Biochemist: A tryptophan stands out on the sheet that forms this site. The target is peroxynitrite isomerase from Nocardioides sp., possibly a single domain of it, and the design is a 72-residue minibinder.

The target sequence is: MPFELPDNLHPDCGPVAWLLGRWGGRGHGDYPTIEGFQYGQELVFTHDGRPFFHYFARAWIVDDAGEKVREAAQEAGFLRCKPEGRVELLLTHNTGFAEVWYGEAADGKLELTTDAVVRTESAKEYTGGKRLYGNVEGDLLYAYDMAAMGQPLQPHLWARLVRQ

The starting binder is: NYYGYLKKEEAAEFFVYMAFFNYRDAKRKGKKVSDKERKEIIERAKKYLKFAGLDFDKGLEKYLEKLAEELR

Here is the predicted structure of the unmutated complex.
């Protein structure tokens, strides 16, 4: 589906406008403390003309044949747009975390780094992350590096999603 | 430009940057990167480029190894 800029988009959201809409596809996960896995994912960015997007993503584990095995993590929050491509992302996770991310967007790229992480008493240890999102010829590709469970910042998730 | 997008070549540079990101920060702080860590960085870059739909060829592989050497 071709993307078209909404008439009511706030100017500060221009650098991330390409994220708007629904995306679906596949990703891979790995980390020293877990076995590698594959997942399906759907995520959506929406707006109402103010300088922020609402964001929701859900994932599910898949087997080698691509069939869903079980539900996986969800995350939701707000991507706040500031002048000159600056962004702030507020996220919550069903796995017990809340995060503040800061970053920049330009030229089909969005780069984010955690500023703060808060977790519930029962959540696993997690101290920070970095995310890169790219509009690669109309597809959404991302990579997510994580510092958790005593491990230094290193690759955790990477995915390719197509516009739905 | 509101509508900016990455072509495959630009995506390769972007995702290679991600693969080296945490080690660039470590080098800035004077931490050395082991041979094992450099091999892991190269493998991560290959994984990311594969998801970007980019084929690995000998030229690109040499480029990744050159970047990894800069972390020594």
């Amino acid at each position: 589906m071709p993307f078209e800029l909404p008439d009511n988009l706030h100017p500060d959201c221009g650098p991330v406008a390409w994220l708007l809409g629904r995306w679906g596809g596949r990703g891979h996960g790995d980390y020293p403390t877990i076995e590698g896995f594959q997942y399906g994912q759907e995520l959506v960015f929406t707006h109402d003309g103010r300088p922020f997007f609402h964001y929701f993503a859900r994932a599910w584990i898949v087997d080698d044949a691509g069939e869903k095995v079980r539900e996986a993590a969800q995350e939701a929050g707000f991507l706040r747009c500031k002048p000159e491509g600056r962004v702030e992302l507020l996220l919550t996770h069903n796995t017990g975390f809340a995060e503040v991310w800061y970053g920049e967007a330009a030229d089909g790229k969005l780069e984010l780094t955690t500023d703060a992480v808060v977790r519930t008493e029962s959540a696993k240890e997690y101290t920070g992350g970095k995310r890169l999102y790219g509009n690669v010829e109309g597809d959404l590709l991302y990579a997510y590096d994580m510092a958790a469970m005593g491990q230094p910042l290193q690759p955790h998730l990477w995915a390719r999603l197509v516009r739905q | 430009n509101y509508y900016g997008y990455l072509k495959k070549e630009e995506a390769a540079e972007f995702f290679v940057y991600m693969a080296f990101f945490n080690y660039r920060d470590a080098k800035r702080k004077g931490k050395k990167v082991s041979d094992k860590e450099r091999k892991e960085i190269i493998e991560r870059a290959k994984k990311y480029l594969k998801f970007a739909g980019l084929d690995f060829d000998k030229g690109l592989e040499k480029y990744l190894e050159k970047l990894a050497e800069e972390l020594r």

How are substitutions in the binder judged?

Structural biologist: Structures and outcomes are both computed, not measured, with each change in binding reflecting how a prediction model rates that variant's interface. Each trial builds on the best design so far and is compared with it.

Biochemist: What do K47I and F51Q do in the binder's second helix?

Structural biologist: The starting binder cannot be placed reliably on the target, so its residues have no dependable contacts. With this pair it ranks just as poorly, and its placement stays uncertain.

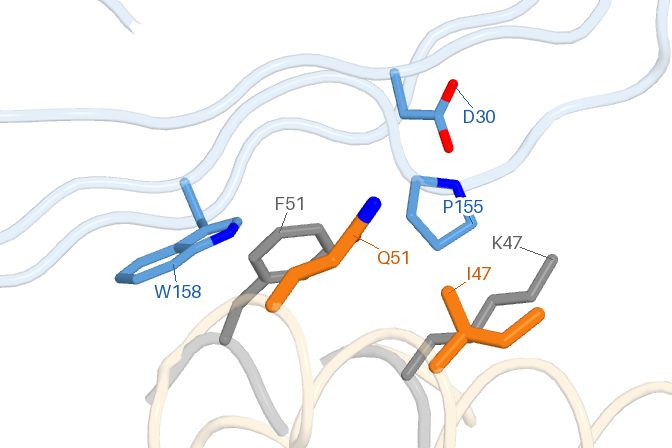
F51Q and K47I near target D30, P155 and W158, with the old binder overlaid on the new pose, old side chains in gray, new ones in orange and target residues in blue. In every panel, a dashed line is a polar contact in that particular model; the description keeps to bonds found in a majority of the models.

Biochemist: And K8R with M18Y, in the first helix?

Structural biologist: One keeps a positive charge, and the other trades a flexible chain for an aromatic ring. Computed binding is unchanged, with no trustworthy pose to interpret.

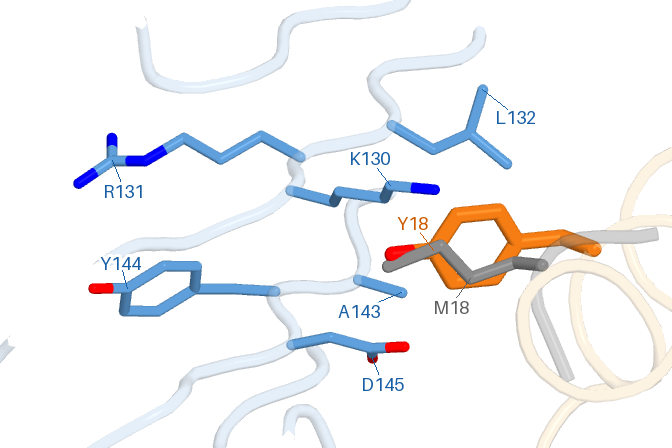
M18Y with target K130, L132, A143 and D145.

Biochemist: What about L6K, in the binder's opening loop, with Y48K in its second helix?

Structural biologist: Both replace largely hydrophobic side chains with charged ones. The predicted effect is neutral, and neither lysine has a clear partner.

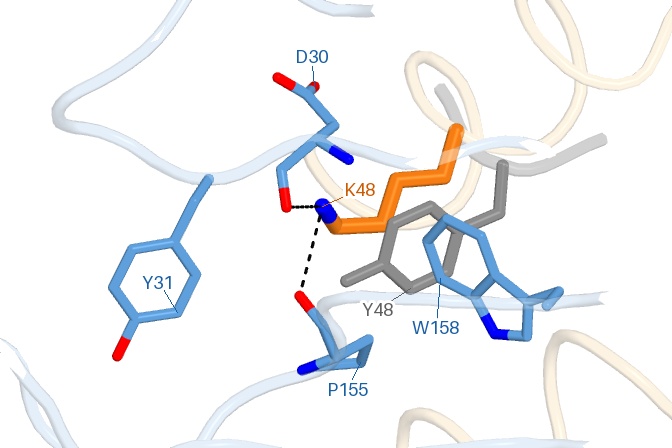
Y48K near target D30, P155 and W158, with the old binder overlaid on the new pose.

Biochemist: Suppose L6K is paired with Y2K instead?

Structural biologist: Both added charges then sit in the loop. The design ranks no better or worse, and its position remains unresolved.

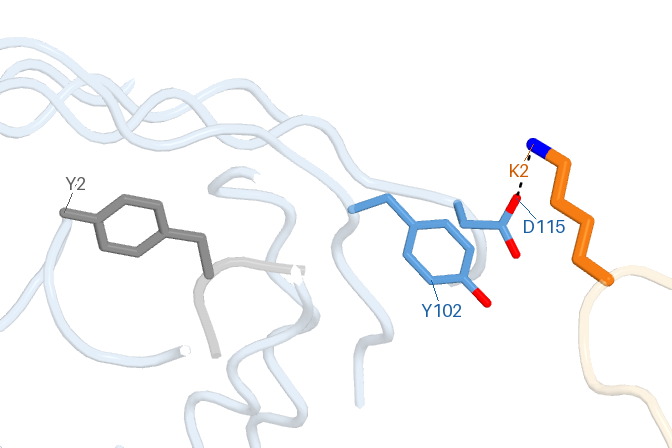
Y2K near target Y102 and D115, with the old binder overlaid on the new pose.

Biochemist: How do N22Q and R44I fare?

Structural biologist: They lengthen an amide in the first helix and remove a charge from the second. Computed binding stays poor, without a settled interface.

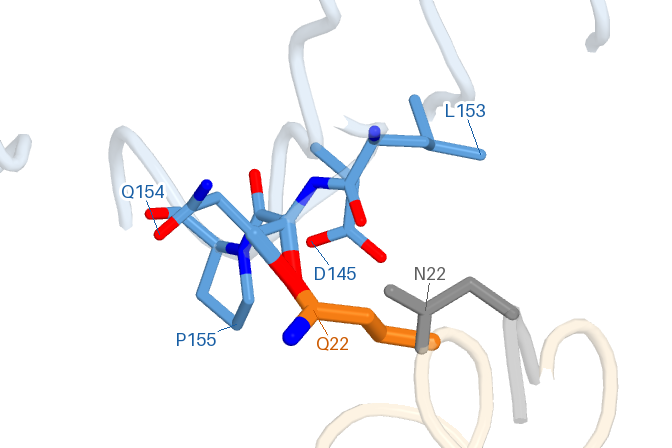
N22Q beside target D145, L153, Q154 and P155.

Biochemist: What of Y2L with F21Y?

Structural biologist: The loop loses a ring and the first helix gains a hydroxyl. This is predicted neither to strengthen nor to weaken binding.

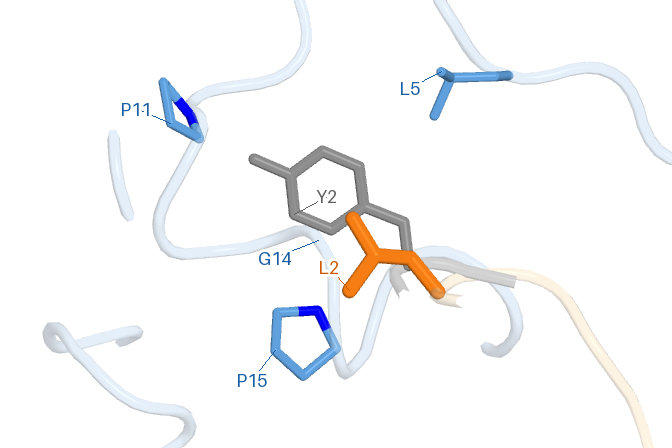
Y2L with target L5, P11, G14 and P15.

Biochemist: And F51R alone?

Structural biologist: A hydrophobic ring gives way to a long, positively charged chain. The variant ranks level with the start and is likewise hard to place.

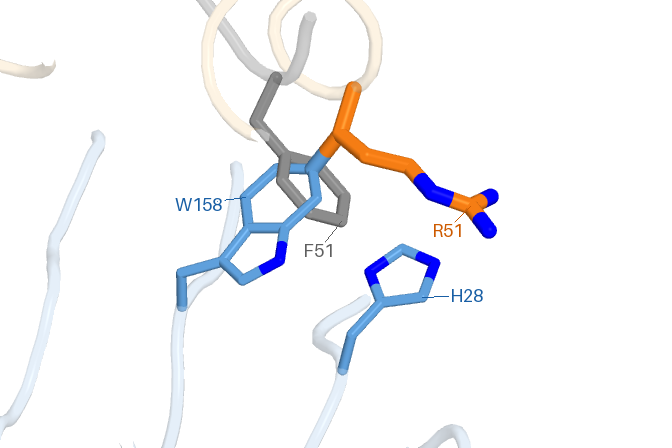
F51R beside target H28 and W158.

Biochemist: What does F14L do in the first helix?

Structural biologist: Leucine keeps the position hydrophobic but makes it smaller. Computed binding does not move.

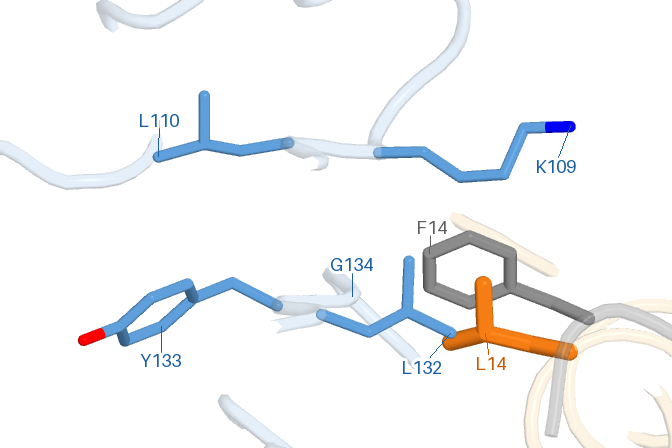
F14L with target K109, L132 and G134.

Biochemist: Back in the loop, what about Y2Q?

Structural biologist: Glutamine offers hydrogen bonding without a ring. The predicted effect is neutral, as in the variants carrying lysine or leucine here.

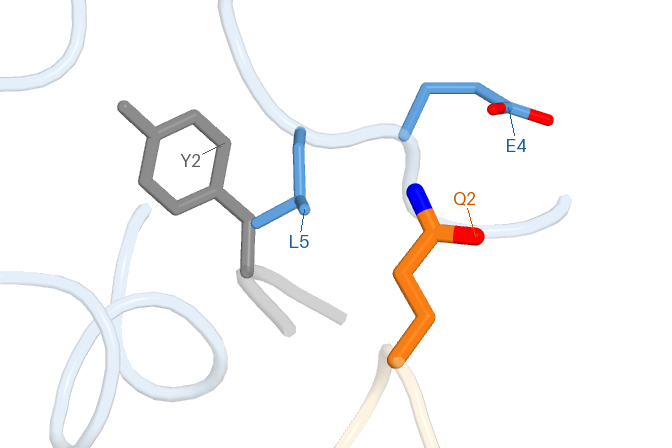
Y2Q near target E4 and L5, with the old binder overlaid on the new pose.

Biochemist: How does Y17H with R44M compare?

Structural biologist: The first helix gets a smaller ring and the second an uncharged, flexible chain. The design ranks as poorly as before.

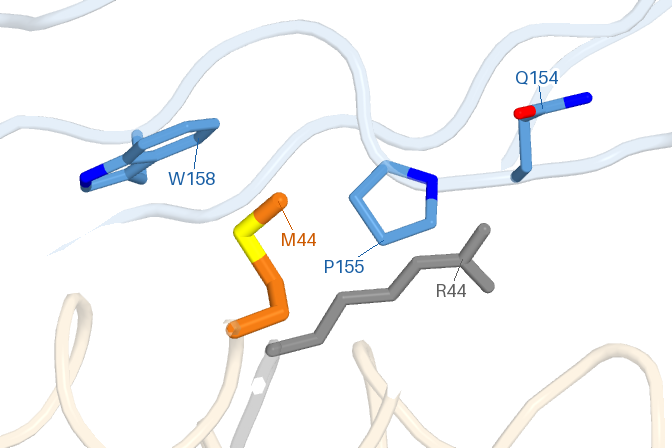
R44M beside target Q154, P155 and W158.

Biochemist: And F21W with R44T?

Structural biologist: Here a ring grows, while a long charged residue becomes short and polar. Computed binding is no different, and the docking remains doubtful.

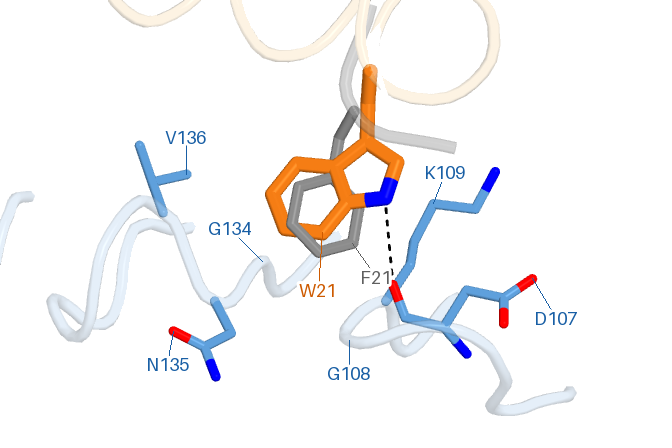
F21W near target K109, N135 and V136, with the old binder overlaid on the new pose.

Biochemist: What happens with N22M?

Structural biologist: A polar amide becomes a hydrophobic chain. The ranking is unchanged, and there are no reliable contacts to explain why.

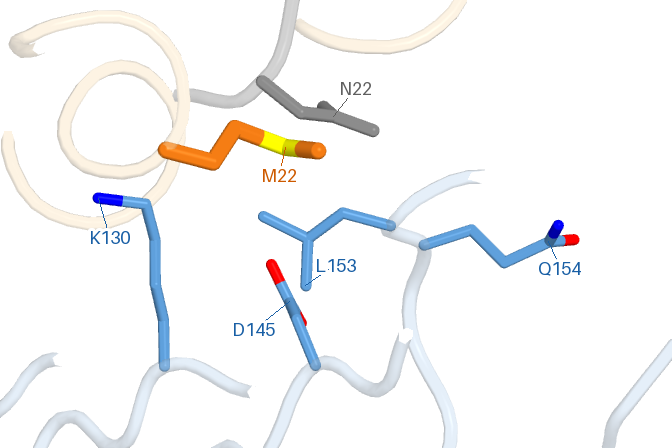
N22M with target K130, D145, L153 and Q154.

Biochemist: What about F14D?

Structural biologist: That swaps a ring for a short acid, and the predicted effect is neutral. A tie between poorly placed designs says little about whether a position matters. The start remains the best design so far.

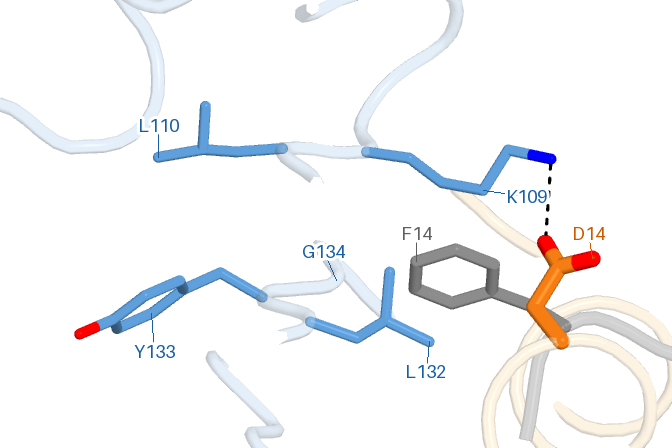
F14D with target K109, L132 and G134.

Biochemist: What comes of F21S in the first helix with A52F in the second?

Structural biologist: One helix loses a ring and the other gains one, at positions with no established contacts. Computed binding goes up, and both substitutions are carried forward.

Binder F52 lies against target L141, W158 (that tryptophan) and A159, and makes a backbone hydrogen bond to target R160. Binder S21 only grazes target K130. The new ring plausibly anchors the binder on a hydrophobic patch that alanine is too small to cover. Removing bulk at position 21 may also help, and this trial cannot separate the two.

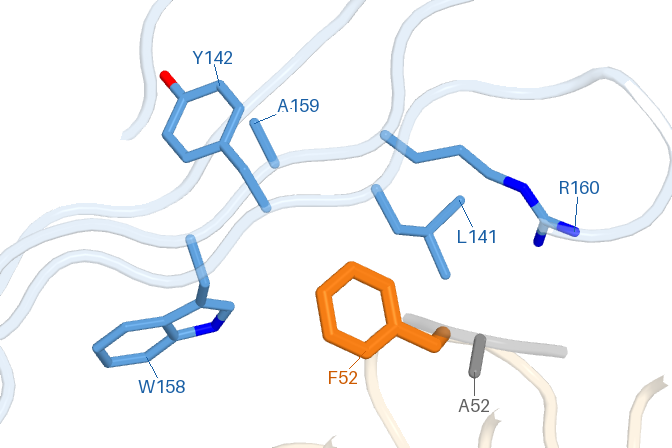
A52F among target L141, W158, A159 and R160.

Biochemist: From there, what do Y3L and L71A do?

Structural biologist: Binder Y3, in the loop, rests on target F3, while binder L71, in the third helix, makes no consistent contact. The variant ranks far better and becomes the best design so far.

Binder L3 now nestles against target F3, L5 and W18, whereas A71 still has no steady partner. A branched aliphatic chain may fit this hydrophobic cluster better than a flat ring tipped with a hydroxyl. That makes Y3L the likelier contributor, although it is not tested alone.

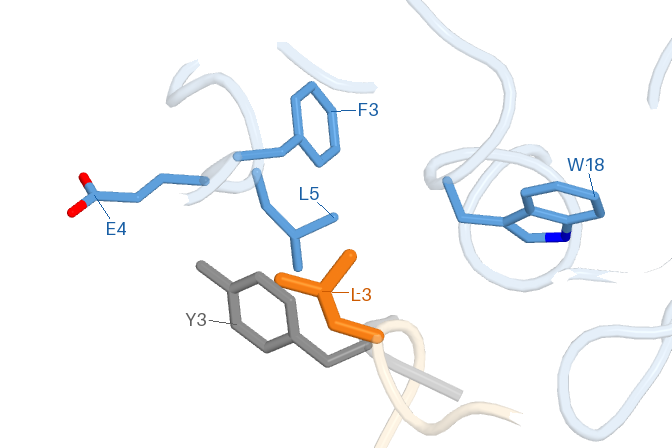
Y3L with target F3, E4, L5 and W18.

Biochemist: What about F51M?

Structural biologist: Binder F51 covers target G27, W158 and A159. Replacing it is predicted to weaken binding greatly, so phenylalanine stays.

M51 touches target D30 and W158, and the binder shifts. Its L3 leaves target F3 and W18, and its Y5 leaves target N135. New contacts form, including binder Y2 with target H28 and a hydrogen bond from binder Y5 to target D139, but apparently do not compensate. Glycine and alanine leave a shallow surface beside the tryptophan, which a broad, rigid ring probably fills better than a slender, flexible chain. The earlier ties involving F51Q and F51R arise in a design with no defined interface to lose.

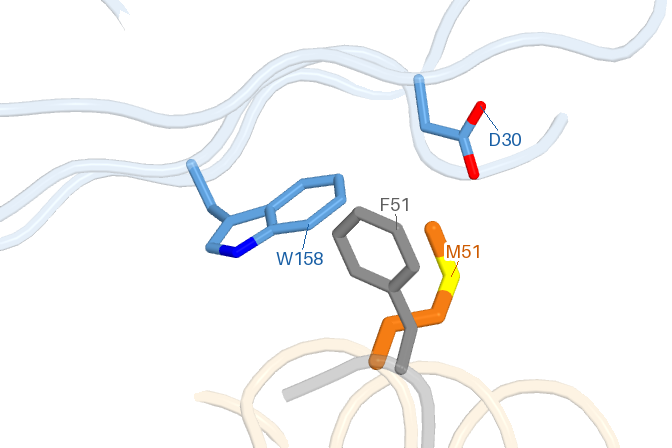
F51M near target D30 and W158, with the old binder overlaid on the new pose.

Biochemist: And K7Y with F52L?

Structural biologist: Binder K7, in the loop, just brushes target E137, while F52 sits on target L141, W158 and A159. The predicted effect is negative, and neither substitution is kept.

Y7 finds no lasting partner, and L52 makes only glancing contact with target R160. The binder moves, again pulling its L3 off target F3 and W18, and bringing its E10 close to the similarly charged target E137. Leucine may lack the reach to hold the patch, though losing a lysine near that glutamate could contribute too.

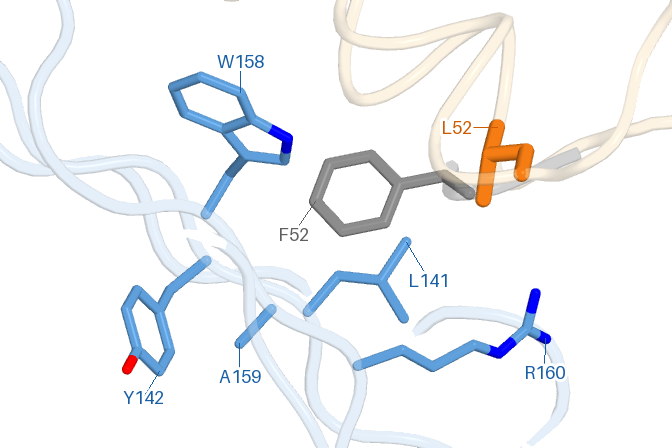
F52L with target L141, W158, A159 and R160.

Biochemist: What does R44N do by itself?

Structural biologist: Binder R44 leans on target P32 and P155 and hydrogen bonds to target Q154. With asparagine the design ranks better, so R44N is carried forward.

N44 keeps only the contact with target P155. Binder S21 now rests against target K130 instead of hydrogen bonding to it, and binder N22 loses its hydrogen bond to target D145 and its packing against target L153. These contacts do not explain the gain. A shorter chain may be easier to accommodate, but isoleucine, methionine and threonine appear here only in pairs on the unplaced starting design, so they offer no fair comparison.

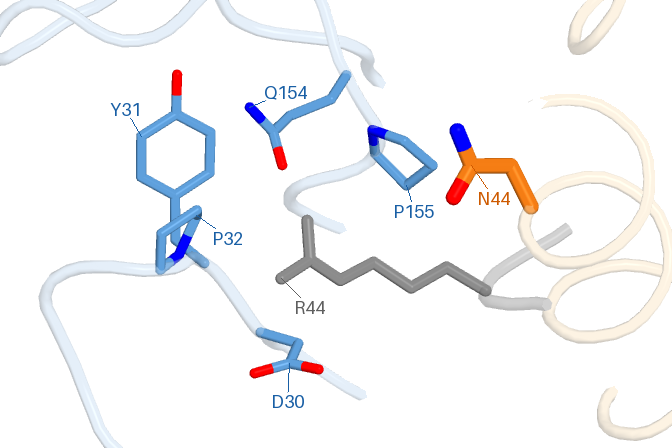
R44N beside target D30, P32, Q154 and P155.

Biochemist: How about L6K with F52A?

Structural biologist: Binder L6 lies against target K109 and V136, and its backbone hydrogen bonds with the backbones of target N135 and E137. Binder F52 now contacts target L141 and A159 and retains its backbone bond to R160. Computed binding goes down, so the best design so far stands.

K6 scarcely reaches target E137, and A52 has no stable contact. In the shifted pose, binder K7 meets target E137 and D139, but binder Y2 leaves target G14 and binder L3 leaves target F3 and L5. Each substitution probably removes a hydrophobic anchor, so neither can take sole blame.

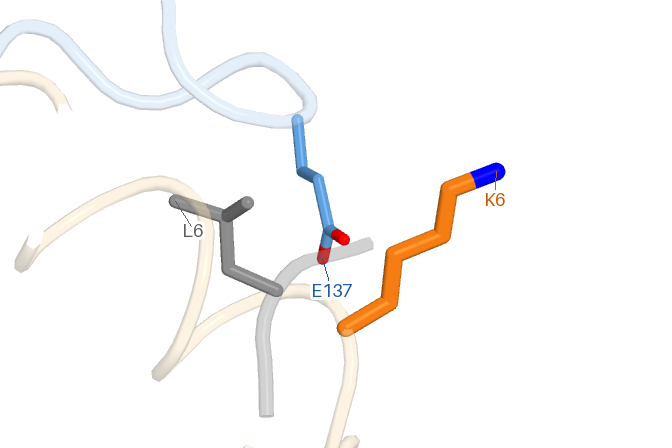
L6K near target E137, with the old binder overlaid on the new pose.

Biochemist: Which design is best overall?

Structural biologist: The one carrying Y3L, F21S, R44N, A52F and L71A. It ranks far better than the start and has a confidently predicted interface.

Its sequence is: NYLGYLKKEEAAEFFVYMAFSNYRDAKRKGKKVSDKERKEIIENAKKYLKFFGLDFDKGLEKYLEKLAEEAR

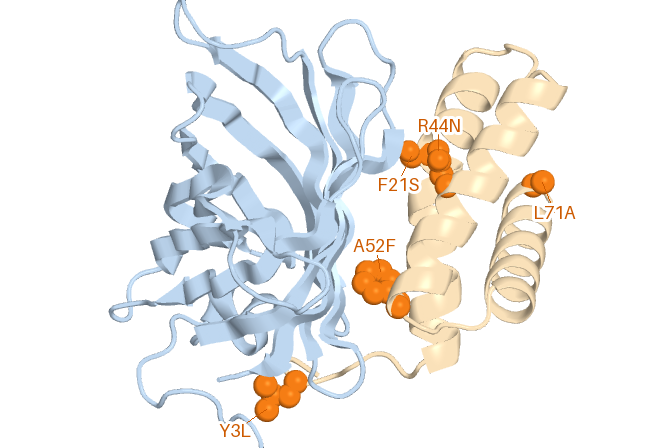
The final complex, with the target in pale blue, the binder in pale orange and side chains that differ from the start as orange spheres.

Biochemist: So what does this target want from a binder?

Structural biologist: The predictions favor neighboring aromatic rings at binder positions 51 and 52, covering the sheet around target G27, L141, W158 and A159. The evidence is cleanest for F51, where a single substitution isolates the effect. In the binder's loop they favor leucine at 3, against target F3 and L5, and leucine at 6, against target V136 with backbone pairing alongside, though both inferences rest on paired substitutions. Asparagine is preferred to arginine at 44, and a small serine is compatible with position 21.

The modelled interface also uses binder F14, F15 and M18 as a hydrophobic face over target L132, L141 and A143. Binder Y17 and Y48 hydrogen bond to target E111 and D145 respectively, and binder K47 forms a salt bridge with target D30. Those roles are read from the structure and are not isolated by any trial.

The predictions argue against methionine at 51 and, less directly, against shrinking 52 or putting lysine at 6. Beside the target's tryptophan, they suggest that a side chain needs breadth and shape as well as hydrophobicity.